Mutating a minibinder against an actinomycete flavin reductase-like protein

A lysine stood out in a loop of the target, with an arginine and another lysine just beyond it, forming a positively charged edge to the binding site. The target was a flavin reductase-like domain-containing protein from Actinomycetes, and the binder was a helical protein of 79 residues. All structures were computed, and each statement about binding was a prediction drawn from a modelled interface, with nothing measured.

Target sequence: MLDTDTFRKVFGSFPTPVAIVTALGSDGEPAGFTCNAFSAVSAAPPLLLLCAGKGSRTLSAILSSGAFAMNFVAHRGRDTALAFAGKTQRKFDGVPWRGGLAGVPVLTEDAVAYAGCTLVETVEAGDHLLLIGRIEESETFAGAAALYQRGEFGRWEPDRRLAVQH

Starting binder: DEFFDRLYELLMEVIGDADMQFRASIAEAVDNGNIDVLRDVLEVLLRHFEASADDDEDSEEYVELLREALEELDERQRQ

Structure prediction before any mutation:
């Protein structure tokens, strides 16, 4: 079996986009966690997937409510994404958000896009669940997306001079 | 190095609200001993936990540990 150090070296070695996944708990309290493990799945119907750790409070909120949002993190929102990875009680204090689908938090200041989703399916996969969501609403915003590699946030910039148009 | 072992344990404990792939990236920074990256991570986490410290004793304990880690990183960088 592959050891944990080797696993981490492989999956920390390349840049990924970052998302903050948000939901409302049954108590009406917002929840969120930071996630790199997501992908588009289908255009018709519009589906995405994400992976959530089994002990996640946000996962519990998604399972009970059937709704969540993917907030695809902008480079300007990188500190918010790192903060949401921390297990604290008041993640949303001082973080601008508005209610979206079913009141789920949308982090419009920290994102380049969001997708408001209903939960379609879950699959057990080791210490995580794979969640399939149907995208019910979405919006894009200005700014560069965050990239994340080896603990560092960066932004994507193309190599060629033609991409320098700003 | 006992400091980086303790730092690894601290960071993996406090970033429990992230998927394994996000956590792997931070773990790699610890393994590489990248002081600049780790300081940035600790500073953001410290501010976040300080904002929550009034609500529970675990957050207050984490604040102290994060501050001690930052002081140690700063000391190592001055050498």
């Amino acid at each position: 079996m592959l050891d944990t150090d080797t696993f981490r070296k492989v999956f920390g070695s390349f840049p990924t986009p970052v998302a903050i996944v948000t939901a409302l708990g049954s108590d009406g309290e917002p929840a969120g966690f930071t996630c790199n493990a997501f992908s588009a799945v289908s255009a018709a119907p519009p589906l995405l997937l994400l992976c959530a750790g089994k002990g996640s409070r946000t996962l519990s909120a998604i399972l009970s409510s059937g709704a969540f949002a993917m907030n695809f993190v902008a480079h300007r929102g990188r500190d918010t994404a790192l903060a949401f990875a921390g297990k604290t009680q008041r993640k949303f204090d001082g973080v601008p958000w508005r209610g979206g689908l079913a009141g789920v938090p949308v982090l419009t200041e920290d994102a380049v896009a969001y997708a408001g989703c209903t939960l379609v399916e879950t699959v057990e996969a080791g210490d995580h669940l794979l969640l399939i969501g149907r995208i019910e609403e979405s919006e894009t915003f200005a700014g560069a997306a965050a990239l994340y590699q080896r603990g560092e946030f960066g932004r994507w910039e193309p190599d060629r001079r033609l991409a320098v148009q700003h | 190095d006992e400091f980086f072992d303790r730092l690894y344990e601290l960071l993996m404990e406090v970033i429990g609200d992230a998927d394994m792939q996000f956590r792997a990236s931070i773990a790699e920074a610890v393994d590489n001993g990248n002081i600049d990256v780790l300081r940035d991570v600790l500073e953001v986490l410290l501010r976040h936990f300080e904002a929550s410290a009034d609500d529970d004793e675990d957050s207050e304990e984490y604040v102290e540990l994060l501050r001690e880690a930052l002081e140690e990183l700063d000391e190592r960088q001055r050498q």

That lysine was the target's Lys87, and its charged neighbors were Arg90 and Lys91. The binder's first helix ended beside Lys87, the following loop ran along the target's Thr34 to Ala37, and the second helix set the binder's Phe22 among the target's Leu82, Tyr148 and Phe153. Each variant carried mutations in the binder and was compared with the baseline, the best design up to that point.

1. S25N changed a serine in the binder's second helix that lay against the target's Tyr148 and Arg150 and hydrogen-bonded to the backbone of Arg150 and Gly151. The predicted effect was neutral, and the baseline stood. Asparagine kept those bonds and reached the target's Gln149, while the binder's Tyr8 lost its packing on the target's Arg8. Gains and losses may have cancelled.

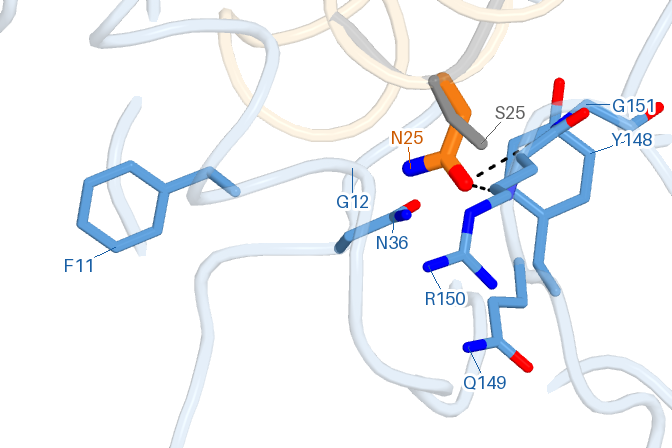
S25N near the target's Tyr148, Arg150 and Gly151, with the old side chain gray, the new one orange and target residues blue. Here and below, any dashes link polar atoms that lie close in one sampled model; the text counts only contacts that most of the models share.

2. D19R replaced an aspartate in the binder's loop that paired backbones with the target's Thr34, rested on Cys35 and hydrogen-bonded to the backbone of Asn36 and Ala37. This was expected to reduce affinity greatly. The variant could not be placed reliably on the target, so its contacts were unknown. A short carboxylate is well suited to accepting hydrogen bonds from backbone amides, and a long, positive arginine probably could not take over that role.

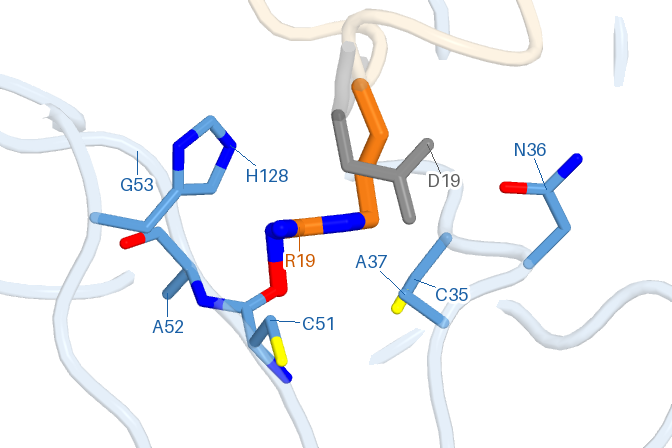
D19R beside the target's Cys35, Asn36 and Ala37.

3. S25T exchanged the binder's Ser25, with its bonds to the backbone of the target's Arg150 and Gly151, for threonine. The predicted effect was negative. Threonine hydrogen-bonded to the target's Tyr148 and kept the main-chain pairing with Gly151, but the side-chain bonds to the target backbone disappeared. Since serine and asparagine both made them, branching close to the main chain may have turned the hydroxyl away.

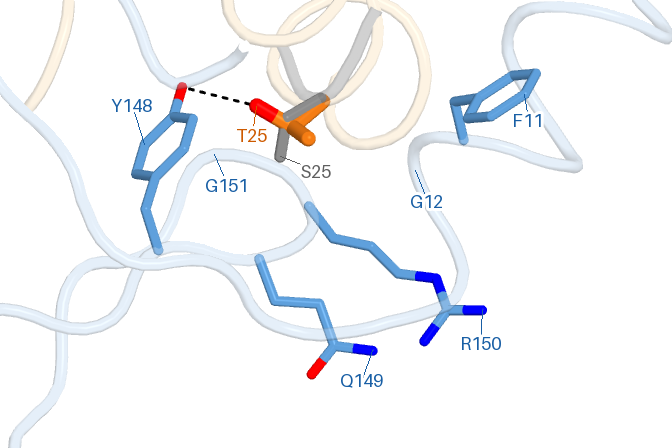
S25T with the target's Tyr148, Arg150 and Gly151.

4. I15W put tryptophan at the end of the binder's first helix, where isoleucine had leaned on the target's Ala85. The variant was expected to reduce affinity, and it was set aside. No trustworthy bound structure emerged. One plausible reading was that the large indole ring did not fit where the two chains approached so closely.

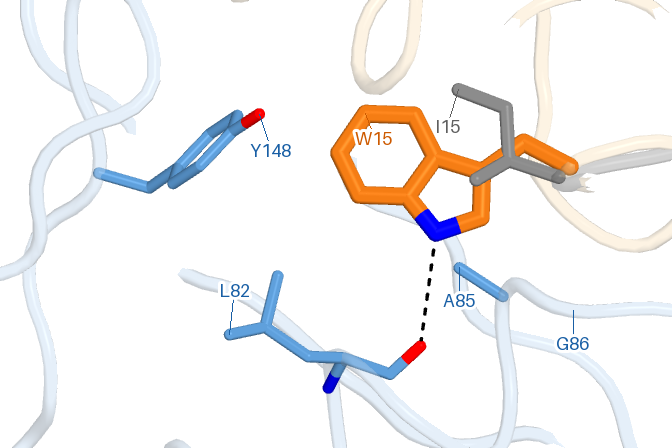
I15W near the target's Leu82, Ala85 and Gly86.

5. D17K and V41T came together. In the binder's loop, Asp17 had formed a salt bridge with the target's Lys91, paired backbones with Thr34 and Ala85, and touched Gly86 and Lys87; in the third helix, Val41 had covered the target's Leu82. The predicted effect was strongly negative, and the binder's position became uncertain. Placing a lysine among target lysines was a likely cause, but threonine also made a hydrophobic contact more polar, and neither mutation was tested alone.

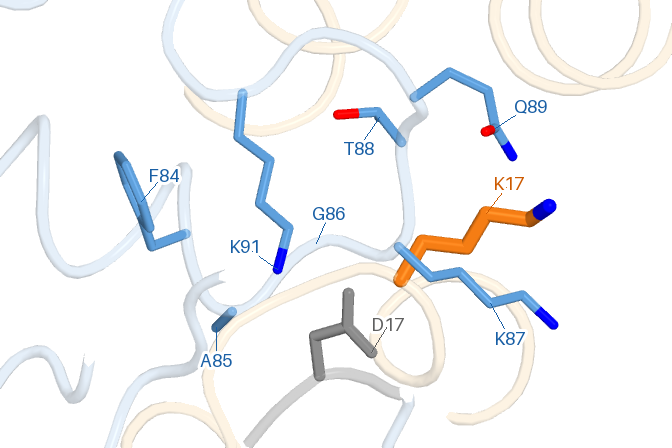
D17K, with the variant laid onto the earlier design's pose, near the target's Ala85, Lys87 and Lys91.

6. L45V and S52G shortened two residues in the binder's third helix. Leu45 had only grazed the target's Leu82 and Gly86, and Ser52 had brushed Thr88, Gln89 and Arg90. Together they were expected to reduce affinity. Valine still grazed Leu82, glycine made no lasting contact, and the binder's Glu13 and Tyr62 each lost an interaction with the target's Lys87. Both replacements favor helices less than the originals, so the helix may have loosened, though the blame could not be divided.

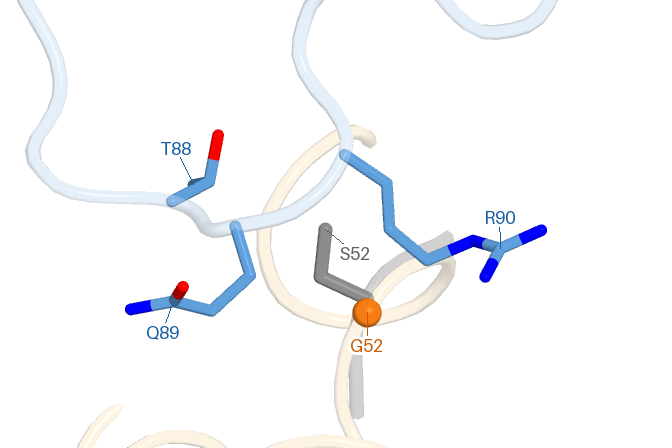
S52G opposite the target's Thr88, Gln89 and Arg90.

7. Y8K and I15T altered the binder's first helix, where Tyr8 had packed and hydrogen-bonded against the target's Arg8, and Ile15 had touched Ala85. The predicted effect was positive, and both mutations entered the baseline. The new lysine formed a salt bridge with the target's Asp5, and threonine kept the Ala85 contact. The binder's Met12 now lay against the target's Arg8, and its Phe22 reached Val18. The charge pair offered a reasonable explanation, although the gain belonged to the two mutations jointly.

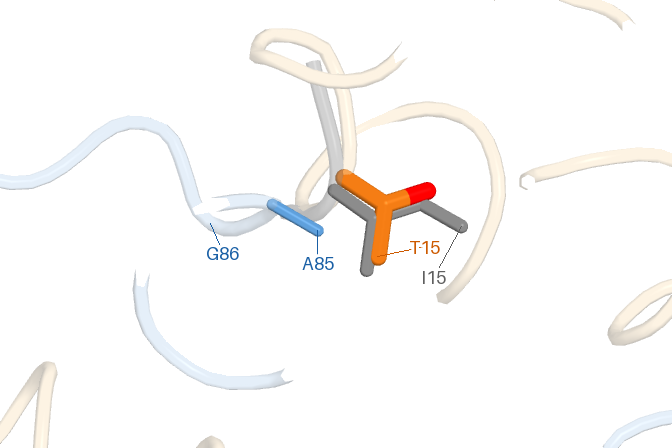
I15T next to the target's Ala85 and Gly86.

8. S25N was tried on the new baseline, in which the binder's Ser25 still touched the target's Tyr148 and Arg150, but its side chain bonded only to the backbone of Arg150. Here the mutation was expected to enhance affinity, and it was carried forward. Asparagine bonded to the backbone of both Arg150 and Gly151 and touched Gln149, while the binder's Met20 gained contact with the target's Ala37 and His128. The amide may have restored a bond that serine had still made in the starting design, which would explain why the same mutation had been neutral there.

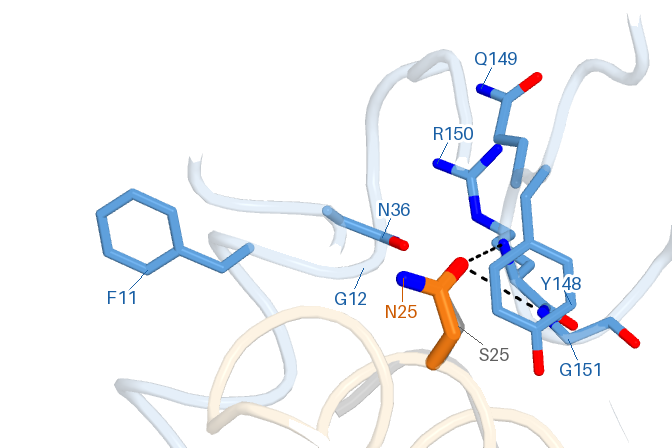
S25N among the target's Tyr148, Gln149, Arg150 and Gly151.

9. K8I and A18E replaced the binder's Lys8, which paired with the target's Asp5, and its loop residue Ala18, which sat against the target's Thr34 and Ala85. A large negative effect was predicted. Isoleucine had no consistent partner, and glutamate lay at a different spot, by the target's Phe33, Gly53, Ser56 and His128. The salt bridge between the binder's Glu13 and the target's Lys87 also vanished. The loop seemed to have shifted to accommodate a larger, charged residue, but losing the Asp5 pairing could have mattered too.

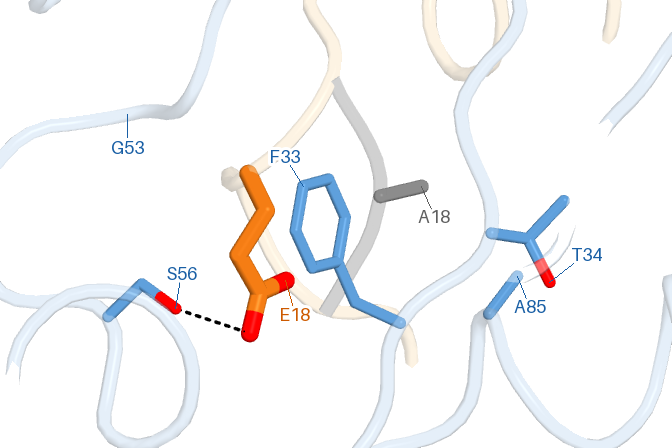
A18E with the target's Phe33, Thr34, Gly53, Ser56 and Ala85.

10. S52D changed a serine in the binder's third helix that, in this baseline, touched the target's Gln89 and bonded to its backbone. Aspartate was expected to enhance affinity and joined the baseline. It preserved those interactions, packed against the target's Thr88 and formed a salt bridge with Arg90. An acid facing this positive loop probably outweighed the contacts that the binder's Asp17 lost with the target's Thr34, Ala85 and Lys91.

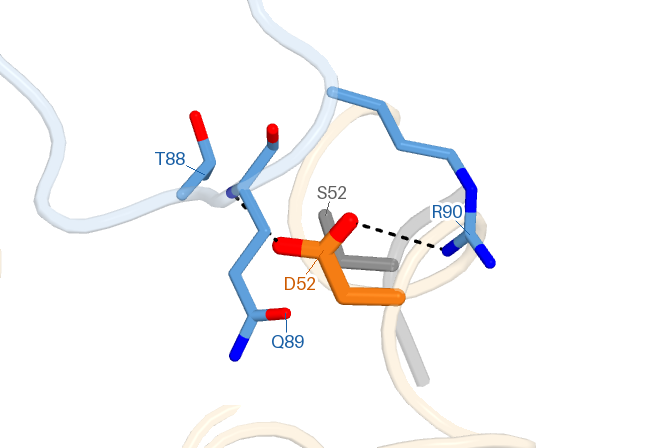
S52D facing the target's Thr88, Gln89 and Arg90.

11. H48Q swapped out a third-helix histidine of the binder that rested on the target's Ala83. Predicted affinity hardly moved, so histidine stayed. Glutamine made the same contact, suggesting that the ring was not essential. The binder's Ala51 and Asp52 lost their bonds to the target's Arg90, perhaps offset by renewed packing of its Asp17 on the target's Lys91.

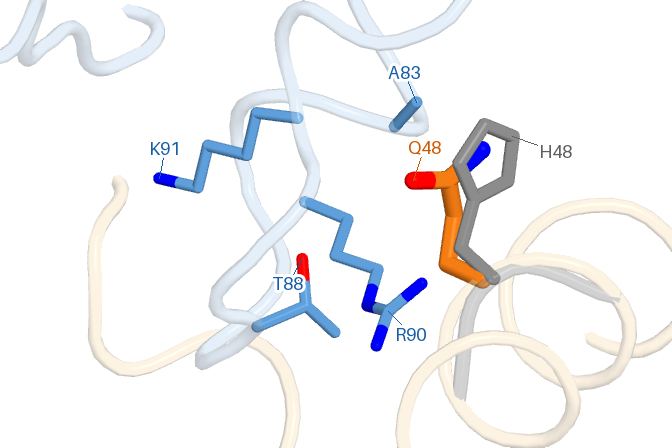
H48Q near the target's Ala83, Thr88, Arg90 and Lys91.

12. Q21G and N34L removed two amides from the binder. Gln21, in the second helix, had lain against the target's Phe11 and Asn36, and Asn34, in the next loop, had hydrogen-bonded to the target's Glu152. For the pair, the predicted effect was negative. Glycine scarcely reached the former partners of glutamine, and leucine only skimmed the target's Arg150 and Glu152. Either the lost packing or a nonpolar side chain beside charged residues could have been responsible.

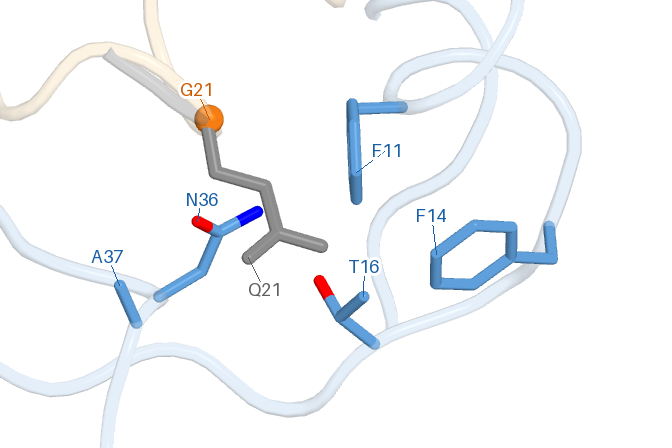
Q21G near the target's Phe11 and Asn36.

13. M20P placed proline at the start of the binder's second helix, where Met20 had touched the target's Phe7, Ala37 and His128 and bonded to His128 through its own backbone. The mutation was expected to reduce affinity. Proline still met Phe7 and His128, but lost the Ala37 contact and the hydrogen bond. Its short ring and lack of a backbone amide hydrogen could account for both losses.

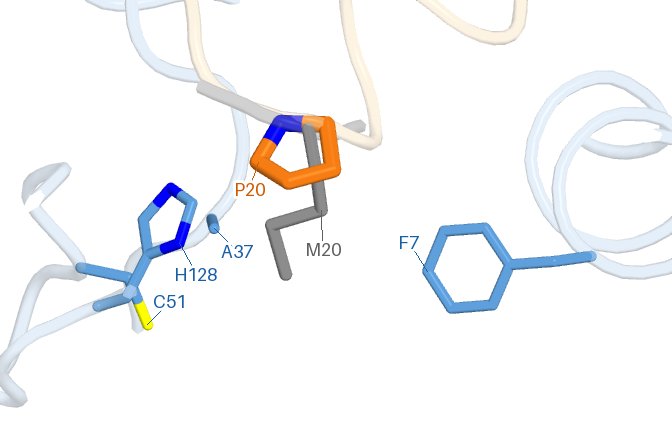
M20P beside the target's Phe7, Ala37 and His128.

14. Q21G by itself removed the binder side chain that lay against the target's Phe11 and Asn36. No clear change in affinity was predicted, and the baseline was kept. Glycine just brushed Asn36, while the binder's Asp17 regained contacts with the target's Thr34, Ala85 and Lys91, possibly in compensation. This pointed to N34L as the likelier cause of the decline in variant 12, whether alone or in combination with glycine.

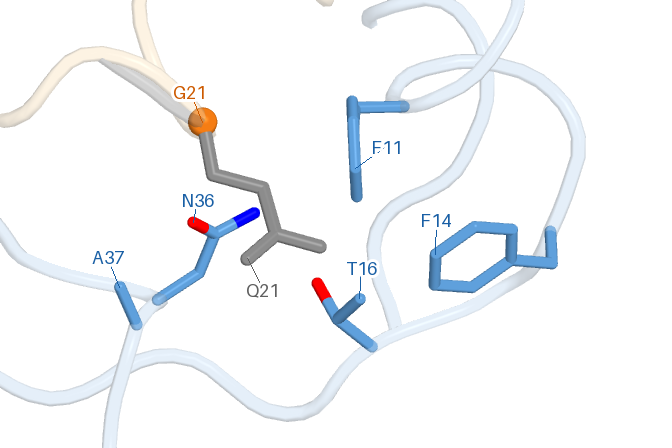
Q21G alone, with the target's Phe11, Asn36 and Ala37.

15. A51K lengthened a residue in the binder's third helix whose backbone hydrogen-bonded to the target's Arg90. The predicted effect was negligible, and alanine remained. Lysine kept that bond and added nothing, as might be expected of a contact made through the main chain.

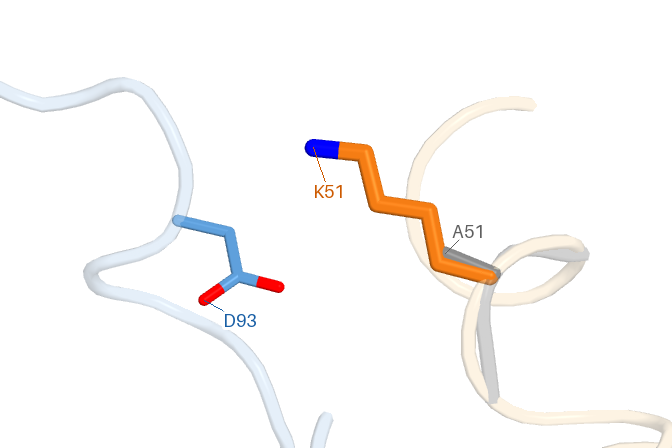
A51K and the target's Asp93.

16. Q21G and E60K combined removal of the binder's Gln21, which touched the target's Phe11 and Asn36, with a charge reversal at Glu60, a fourth-helix residue without a regular target partner. Affinity was expected to stay about the same, and neither mutation was kept. Glycine made only glancing contacts and lysine found no partner. The resemblance to variant 14 suggested that the charge at position 60 mattered little.

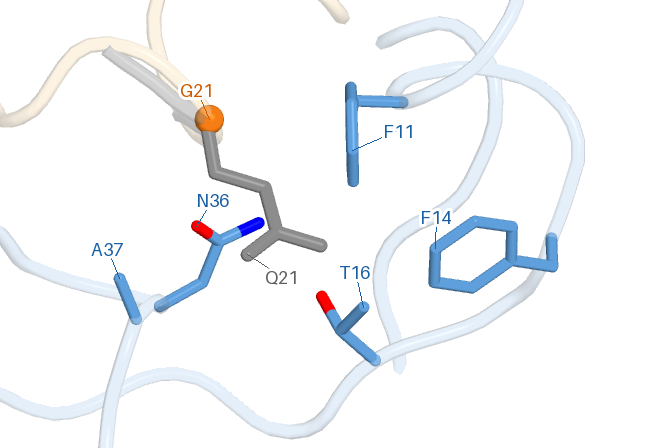
Q21G, from the variant also carrying E60K, near the target's Phe11 and Asn36.

17. H48Y put a larger ring in place of the binder's His48, which lay on the target's Ala83. This had a neutral predicted effect, leaving the baseline unchanged. Tyrosine touched the target's Thr88 as well as Ala83. With histidine, glutamine and tyrosine all faring alike, the position appeared tolerant.

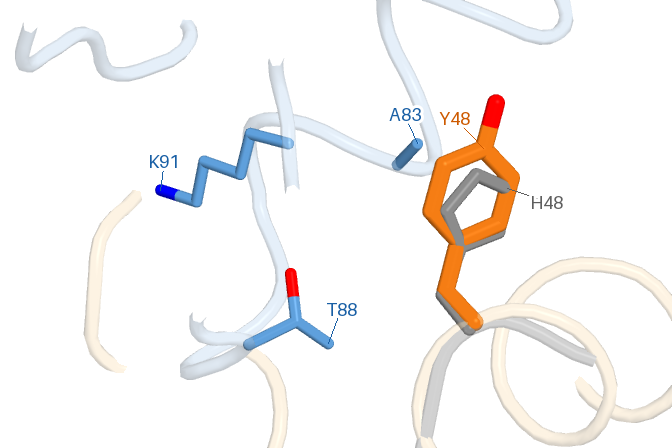
H48Y against the target's Ala83 and Thr88.

The best design overall was variant 10, carrying Y8K, I15T, S25N and S52D. Its interface was modelled with confidence, and its predicted binding was far better than that of the starting design.

Final binder: DEFFDRLKELLMEVTGDADMQFRANIAEAVDNGNIDVLRDVLEVLLRHFEADADDDEDSEEYVELLREALEELDERQRQ

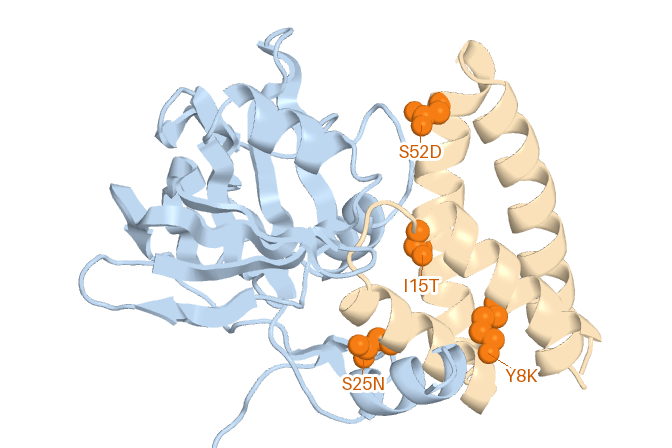
The whole final complex, with the target pale blue, the binder pale orange and side chains that differ from the start as orange spheres.

The predictions favored a binder that met the target's positive loop with acids. The binder's Glu13 paired with the target's Lys87, Asp17 with Lys91 and Arg57, and both Asp52 and Asp55 with Arg90. At the center, the models favored aspartate at binder position 19 against the target backbone, with the compact Thr15 and Ala18 nearby and the flexible Met20 reaching the target's Phe7 and His128. The binder's Phe22 filled the hydrophobic patch, although it was never varied. Toward the edges, the preferred design had asparagine at position 25 for the backbone of the target's Arg150 and Gly151, asparagine at 34 for Glu152, and lysine at 8 for Asp5, a mutation that had helped in partnership with I15T.

The predictions disfavored arginine at binder position 19, tryptophan at 15, proline at 20 and threonine at 25. Lysine at 17, glutamate at 18, leucine at 34 and glycine at 52 were also suspect, though each was seen only alongside another mutation. Positions 21, 48, 51 and 60 accepted the substitutions tried with little predicted gain or loss.